# A minibinder against a Neptuniibacter DUF3833 protein

A phenylalanine on one strand of the target, a DUF3833 domain-containing protein from Neptuniibacter, lies beneath successive turns of the second helix of a 91-residue minibinder. All structures and binding effects described here come from computer prediction, not from experiments.

Target sequence: MTKENFDLLTYFTGTKRAYGLFQDRFGTVRRRFTVDIVGSVQSGQLRLEESFLYDDGETDKRIWLINSQGGNRFIGRADDVIDHATGKVTGSTLHWQYRMNLKVGNRTIKVDFDDWMFMMPDQILINRAEIKKFGLLLGTVFISFSPIPTEDP

Starting binder sequence: NEERIRELRRRLRGFTAMTAVLVEMLIQVVKELIAYLKEKLRRKQRGEEPDDPNGENSIEGIKERIEDLEDELRVAEQALRDYRELKRLEQ

The predicted pose of the binder on its target:
Amino acid sequence: MTKENFDLLTYFTGTKRAYGLFQDRFGTVRRRFTVDIVGSVQSGQLRLEESFLYDDGETDKRIWLINSQGGNRFIGRADDVIDHATGKVTGSTLHWQYRMNLKVGNRTIKVDFDDWMFMMPDQILINRAEIKKFGLLLGTVFISFSPIPTEDP
Amino acid sequence: NEERIRELRRRLRGFTAMTAVLVEMLIQVVKELIAYLKEKLRRKQRGEEPDDPNGENSIEGIKERIEDLEDELRVAEQALRDYRELKRLEQ
């Protein structure tokens, strides 16, 4: 039987809702948030518009531009990502890695993101991201993506 | 208060709620690394630990790393203080 790899561009085409949390290196949940995600593909490039809402009411936006590189490999670019992110799909798993610039005053501080994403039943995608500096864990982000329920108008 | 809020928002452009929690953890990690490096430096200066042939773990290399980390710590701590002040003023 032929096993198909998780189709990253197709999954994120359209709208998704994500629920996430940041757990610090001591195990304490420091933030909870939601993300509304709108994805579209133009000329083979996936554009993901992420609209964050944090548990203190603060909002933020982030845009990913993602291209396939063949061989189930991907690159991604975002304003806060150094060079580009890299991704590889193996079956139902996506490994996504990048270095982020944190804007801190008039300088940036670089941190490493190491995301493992797992496709679950019902099109639920679970992401576990470790965030590190100097090889030391700062914390972990857990995110669950799901299709937005469609209600008839 | 409005001029102060405007100044803080300018300083904190691009600094989000997620940035703040990452910076909190970064500050803790940097402090731990500085403490580790200062003890390693102390041991090397007393002759209790041999020089590292790679140069990166030389006495001078460790001093430079500590200085860089202390500067990063200062910047991070100031930004976090600014963020907390902004959130208090916006209440």

That phenylalanine is target F22, which sits among nonpolar residues such as L102, I131 and L138. Around them are charged target residues, including R25, R30, E58, D60 and R107. The binder's helix 2 covers the middle of the site, while helix 3 and the loop before helix 2 meet its margins. Each trial edits the binder and is compared with the incumbent, the best design so far, which at first is the starting sequence.

Trial 1. Here E32Y is examined, in helix 2, where the glutamate forms a salt bridge with target R25. Predicted binding is unaffected, and the edit is not kept. The tyrosine gives up the bridge and only grazes target L136, which suggests that this charge pair contributes little.

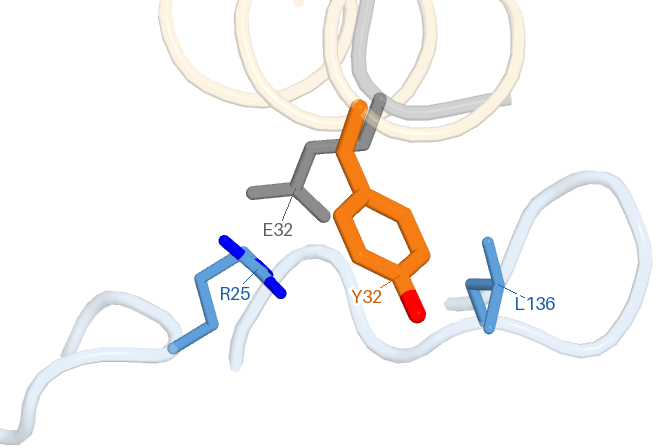
The E32Y edit near target R25 and L136, with the old side chain in gray, the new one in orange and target residues in blue. Throughout, dashed lines are the polar contacts of just the one model drawn; the text counts only contacts that most of the models share.

Trial 2. K87Y replaces a helix 3 lysine that pairs with target E58. The swap is expected to leave an equally good binder, so the incumbent stays. The tyrosine finds no lasting partner, while binder M25 picks up target F26. This bridge also looks dispensable, perhaps because water competes for charges at the margin of an interface.

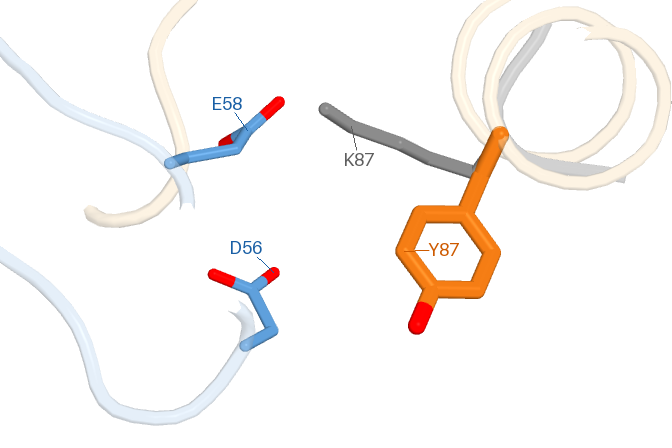
The K87Y edit with target D56 and E58.

Trial 3. F15L/L69M/E72D alters the loop and helix 3. Binder F15 rests on target V104, L69 rests on target F134, and E72 lies against target I109 while pairing with K133. Judged against the incumbent, the variant's modelled hold is looser, and it is dropped. L15 merely brushes target K103, M69 stays on F134, and the shorter D72 leaves I109 and K133 to pair with R107. Lost packing at position 15 or 72 could explain the decline, but neither edit is tested alone.

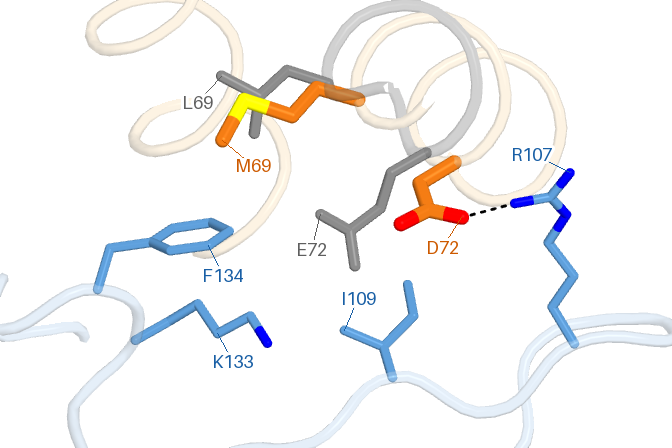
The E72D and L69M edits with target R107, I109, K133 and F134.

Trial 4. L33I changes a helix 2 leucine that contacts F134, in a target loop. Variant and incumbent are predicted to bind about the same, and the leucine stays. The isoleucine keeps F134 and adds target L136, and binder K87 gains a bridge to target D56. Either isomer seems adequate for this nonpolar patch.

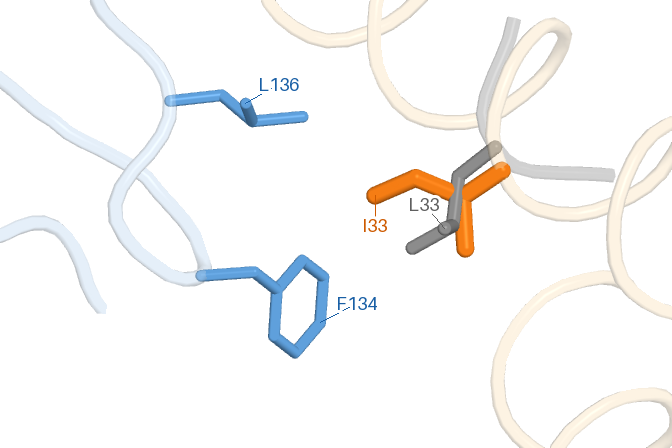
The L33I edit with target F134 and L136.

Trial 5. The edit is R11H, in helix 1, where the arginine only skims target G105. It has no clear effect on computed binding and is not adopted. The histidine settles against G105, but a glycine offers little surface to bury, which may be why the closer contact brings nothing.

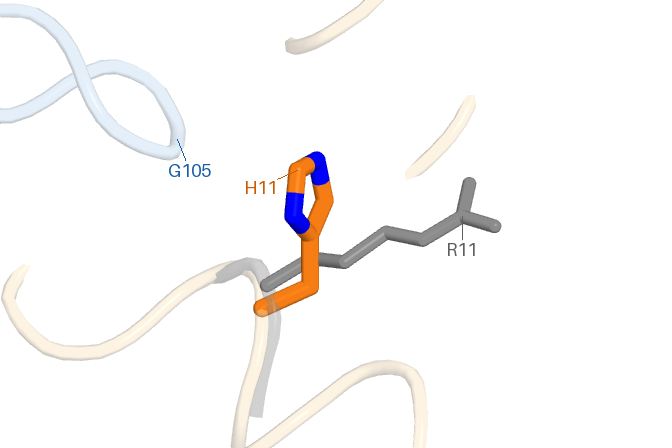
The R11H edit beside target G105.

Trial 6. E24Q removes the charge of a helix 2 glutamate that pairs with target R30. This should, by prediction, leave the binder about as strong as before, and the incumbent stands. The glutamine is similar in size but hardly reaches R30. As with binder E32 and K87, the salt bridge appears to bear little load.

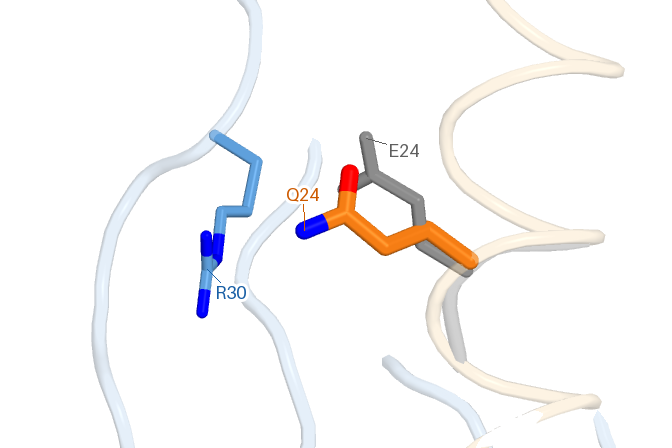
The E24Q edit beside target R30.

Trial 7. R46N/E56P/E77Q changes residues in helix 2, the following loop and helix 3, none in regular contact with the target. The variant's predicted hold is neither firmer nor looser than the incumbent's, and it is set aside. The new side chains also stay clear of the target, the likely reason they make no difference.

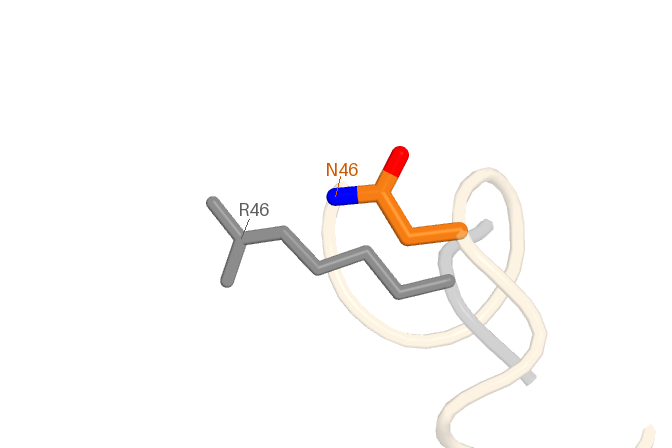
The R46N edit, with no target residue near enough to be drawn.

Trial 8. In E32Q/A79V/K87V, the glutamate and lysine being replaced pair with target R25 and E58, and the helix 3 alanine grazes target V104. The two designs are expected to bind alike, so nothing is carried forward. Q32 hydrogen-bonds to R25, V79 packs against V104, and V87 has no stable contact. Elsewhere, binder M18 trades target F33 for R31, M25 gains target F26, and T16 and A17 lose their packing on target D60 and Y54. The gains and losses may cancel, or may all be small.

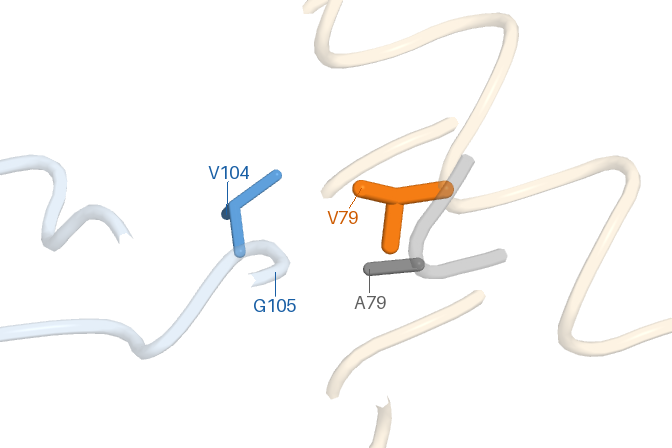
The A79V edit with target V104 and G105.

Trial 9. Here V21Y is examined, enlarging a helix 2 residue that lies on target F22 and R31. Modelled binding is essentially unchanged, and the valine is retained. The tyrosine touches the same residues, but its neighbours adjust. Binder A17 moves its backbone hydrogen bond from target E58 to D60, M18 also bonds to D60 and leaves F33, L22 reaches target F113, and M25 leaves R25. The site apparently accommodates a ring without rewarding it.

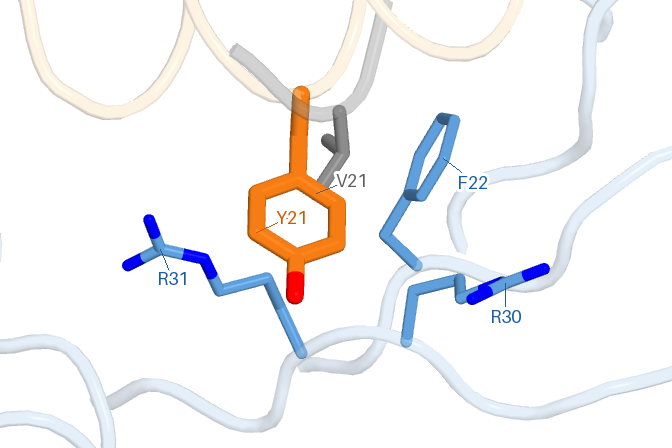
The V21Y edit with target F22, R30 and R31.

Trial 10. V75A trims a helix 3 valine that leans on target R107. Swapping it in is predicted to give an equally good binder, and the incumbent remains. The alanine still touches R107, although binder D71 loses its bridge to that arginine. Neither the valine's bulk nor the bridge seems essential.

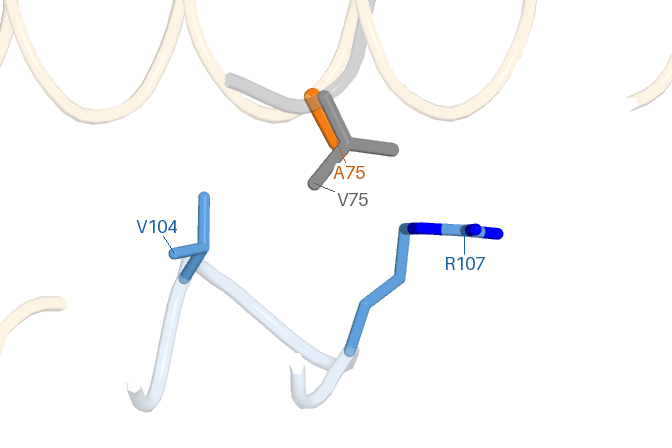
The V75A edit with target V104 and R107.

Trial 11. L26N puts a polar amide in place of a helix 2 leucine that contacts target I109 and K133. Against the incumbent, the computed hold is about level, and the edit is left behind. The asparagine keeps both partners, while binder V29 slips off target R25. The position may be open enough to water to tolerate a polar group.

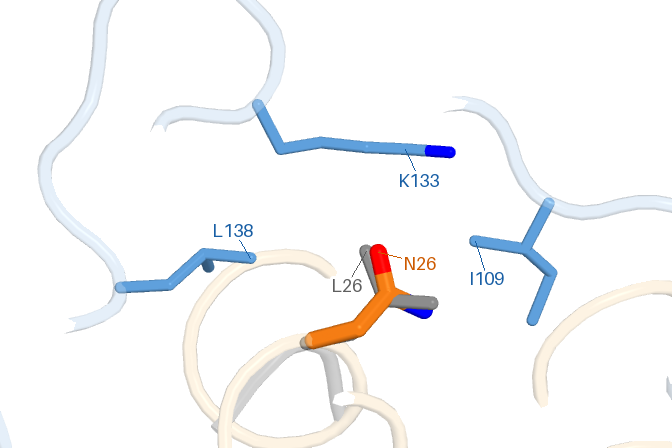
The L26N edit with target I109, K133 and L138.

Trial 12. F15E/V21F/K87N replaces the loop phenylalanine on target V104, the valine on target F22 and R31, and the lysine paired with target E58. The variant is predicted to bind far more weakly than the incumbent and is discarded. E15 leaves V104, lying against target K103 and hydrogen-bonding to the backbone of G105. F21 keeps the valine's partners, and N87 has none. Binder M18 loses target F22 and F33, M25 loses R25, and L26 gains L138. Since a ring at 21 and the loss of K87 were each tolerated earlier, suspicion falls on F15E, although the combination could be responsible.

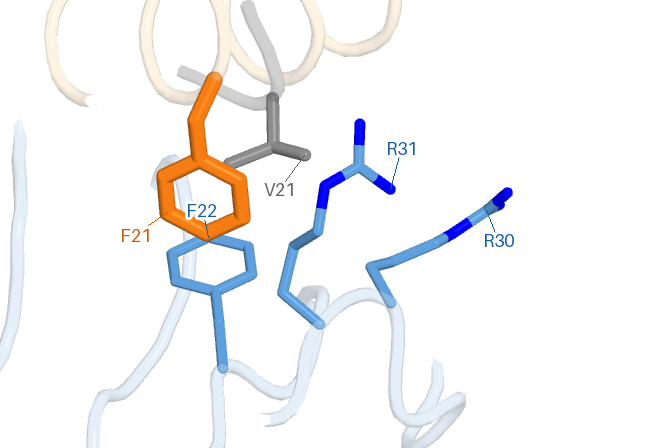
The V21F edit with target F22, R30 and R31.

Trial 13. The edit is L22I, in the middle of helix 2, where the leucine sits among target F22, L102 and I131. Predicted binding is enhanced, and the variant becomes the incumbent. The isoleucine keeps L102 and I131 but exchanges F22 for F113. Size and polarity are unchanged, so the likely cause is shape, with a branch nearer the backbone fitting this nonpolar patch better. Touching F113 is probably not the whole story, since the leucine did so in trial 9 without an overall gain.

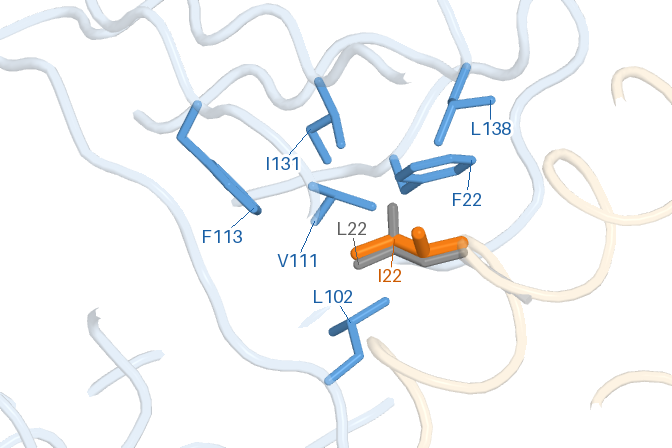
The L22I edit with target F22, L102, V111, F113, I131 and L138.

Trial 14. R13A/M25E/V29R changes a loop arginine that brushes target K103 and two helix 2 residues. Binder M25 covers target F22, D24, R25 and L138, and V29 covers R25, L136 and L138. The edits are expected to leave binding about as strong, and they are not kept. A13 still brushes K103. E25 retains most of the packing and pairs with target R30, but lies near the like-charged D24. R29 keeps the valine's partners and hydrogen-bonds to the backbone of target L137, but lies near the like-charged R25. Each new attraction may be offset by a repulsion.

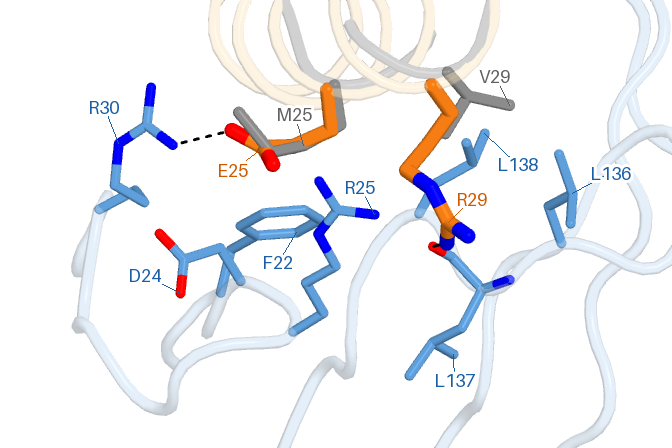
The M25E and V29R edits with target F22, D24, R25, R30, L136, L137 and L138.

Trial 15. V21E/V75D/Y83F replaces the valine on target F22 and R31, the valine now on target V104 and R107, and a helix 3 tyrosine that hydrogen-bonds to target E58. The variant's predicted hold is looser than the incumbent's, and it is rejected. E21 keeps its packing, adds R30 and pairs with R31. D75 pairs with R107 but leaves V104, and F83, lacking the hydroxyl, only grazes E58. Binder A17 loses target Y54, while M25 gains F26 and E72 gains R107. The new bridges may not repay the cost of stripping water from carboxylates near nonpolar surface, but no single edit can be blamed.

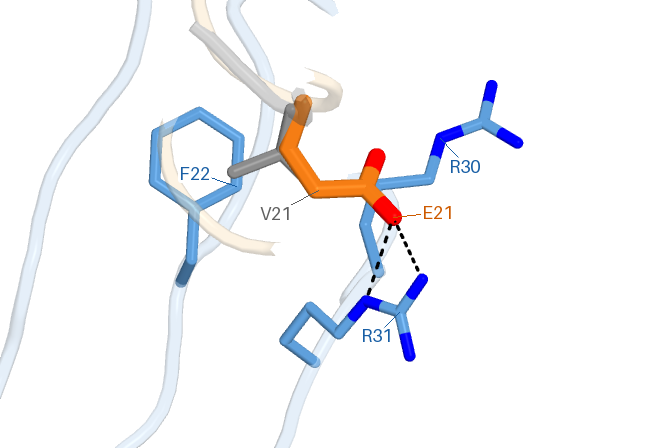
The V21E edit with target F22, R30 and R31.

Trial 16. Y83R replaces that same tyrosine, the hydrogen-bond partner of target E58. Variant and incumbent bind about equally in the model, so the tyrosine stays. The arginine forms a salt bridge with E58, and binder K87 gains one with target D56. One polar link seems simply to stand in for another.

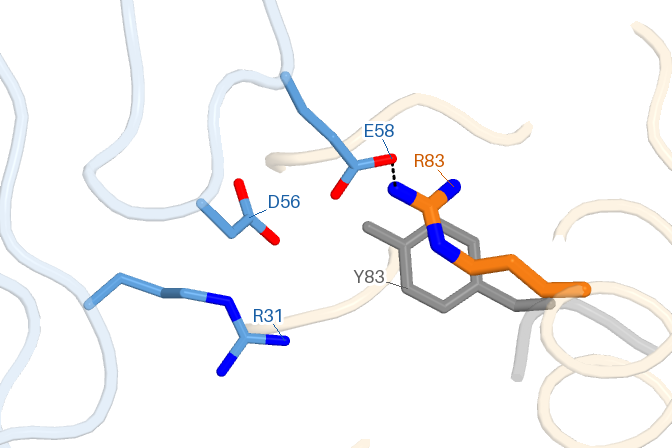
The Y83R edit with target R31, D56 and E58.

Trial 17. Here A17P/M18R/E32M is examined. At the start of helix 2, binder A17 touches target Y54 and makes a backbone hydrogen bond to E58, and M18 lies among target F22, F33, Y54 and V141. Further along, E32 pairs with target R25. Binding is predicted to be enhanced, and this becomes the incumbent. P17 packs against Y54, E58 and D60. R18 has different partners from the methionine, forming salt bridges with target D60 and D80 and lying against M100 and the like-charged R62. M32 rests on target F26. Proline suits a helix's first turn and may steady it, and the two aspartates plausibly outweigh repulsion from R62. The credit belongs to the set, since none of these edits is tested alone.

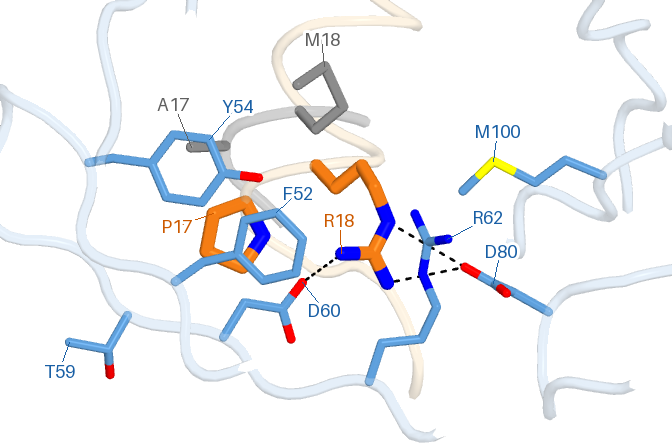
The M18R and A17P edits with target F52, Y54, T59, D60, R62, D80 and M100.

Trial 18. R13Q/E24Q/L69F changes the arginine that skims target K103, the glutamate now paired with target R30 and R31, and the leucine on target F134. Swapping these in is predicted to leave an equally good binder, so the incumbent holds. Q13 still skims K103, Q24 makes only glancing contact with R30, and F69 stays on F134. Binder L26 gains F134 and Y83 hydrogen-bonds to target E58, while E72 leaves target I109. As in trial 6, the charge at position 24 appears optional.

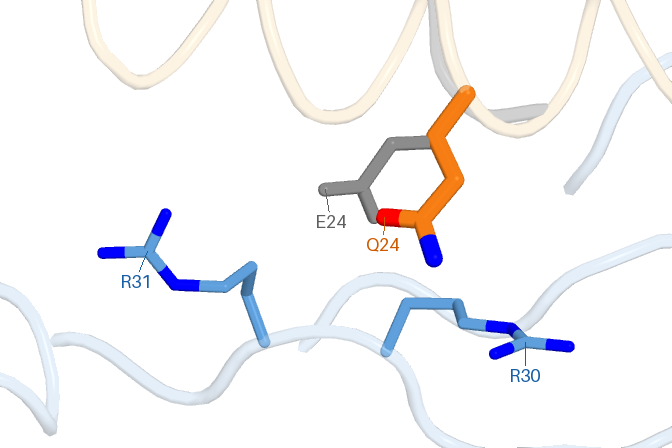
The E24Q edit with target R30 and R31.

The best design overall is the one from trial 17, which carries A17P/M18R/L22I/E32M. It is predicted to bind far better than the starting design, and its interface is modelled with confidence.

Final binder sequence: NEERIRELRRRLRGFTPRTAVIVEMLIQVVKMLIAYLKEKLRRKQRGEEPDDPNGENSIEGIKERIEDLEDELRVAEQALRDYRELKRLEQ

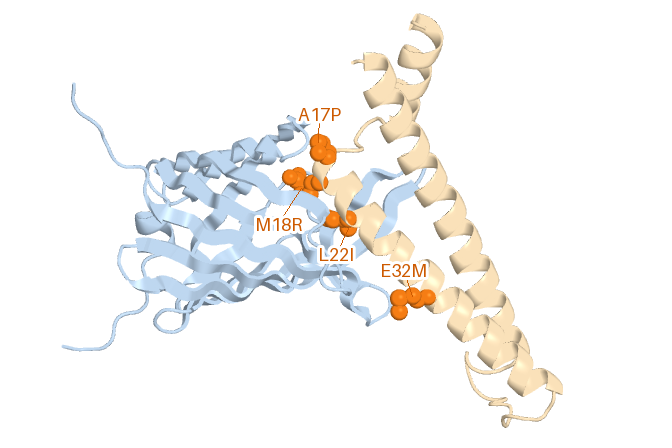
The final complex, with the target in pale blue, the binder in pale orange and side chains that differ from the start as orange spheres.

The predictions favor a binder whose helix 2 carries the interface. The clearest preference is for isoleucine over leucine at position 22, against target M100, L102, V111, F113 and I131. They also favor, as a group, proline at 17 beside target Y54, arginine at 18 reaching target D60 and D80, and methionine at 32 on target F26. Nonpolar side chains at 21, 25, 26, 29, 33 and 69 cover the stretch from target F22 to F134 and L138, though several of these positions accept substitutes, including polar ones at 25, 26 and 29.

Phenylalanine at 15, on target V104, is worth keeping, since both variants that replace it are predicted to bind more weakly, albeit with other edits present. With the same caveat, the predictions argue against shortening binder E72 or placing acids at 21 and 75. The salt bridges from binder positions 24, 32, 71 and 87 appear expendable, and adding a charge pair around the rim offers no evident gain in predicted binding.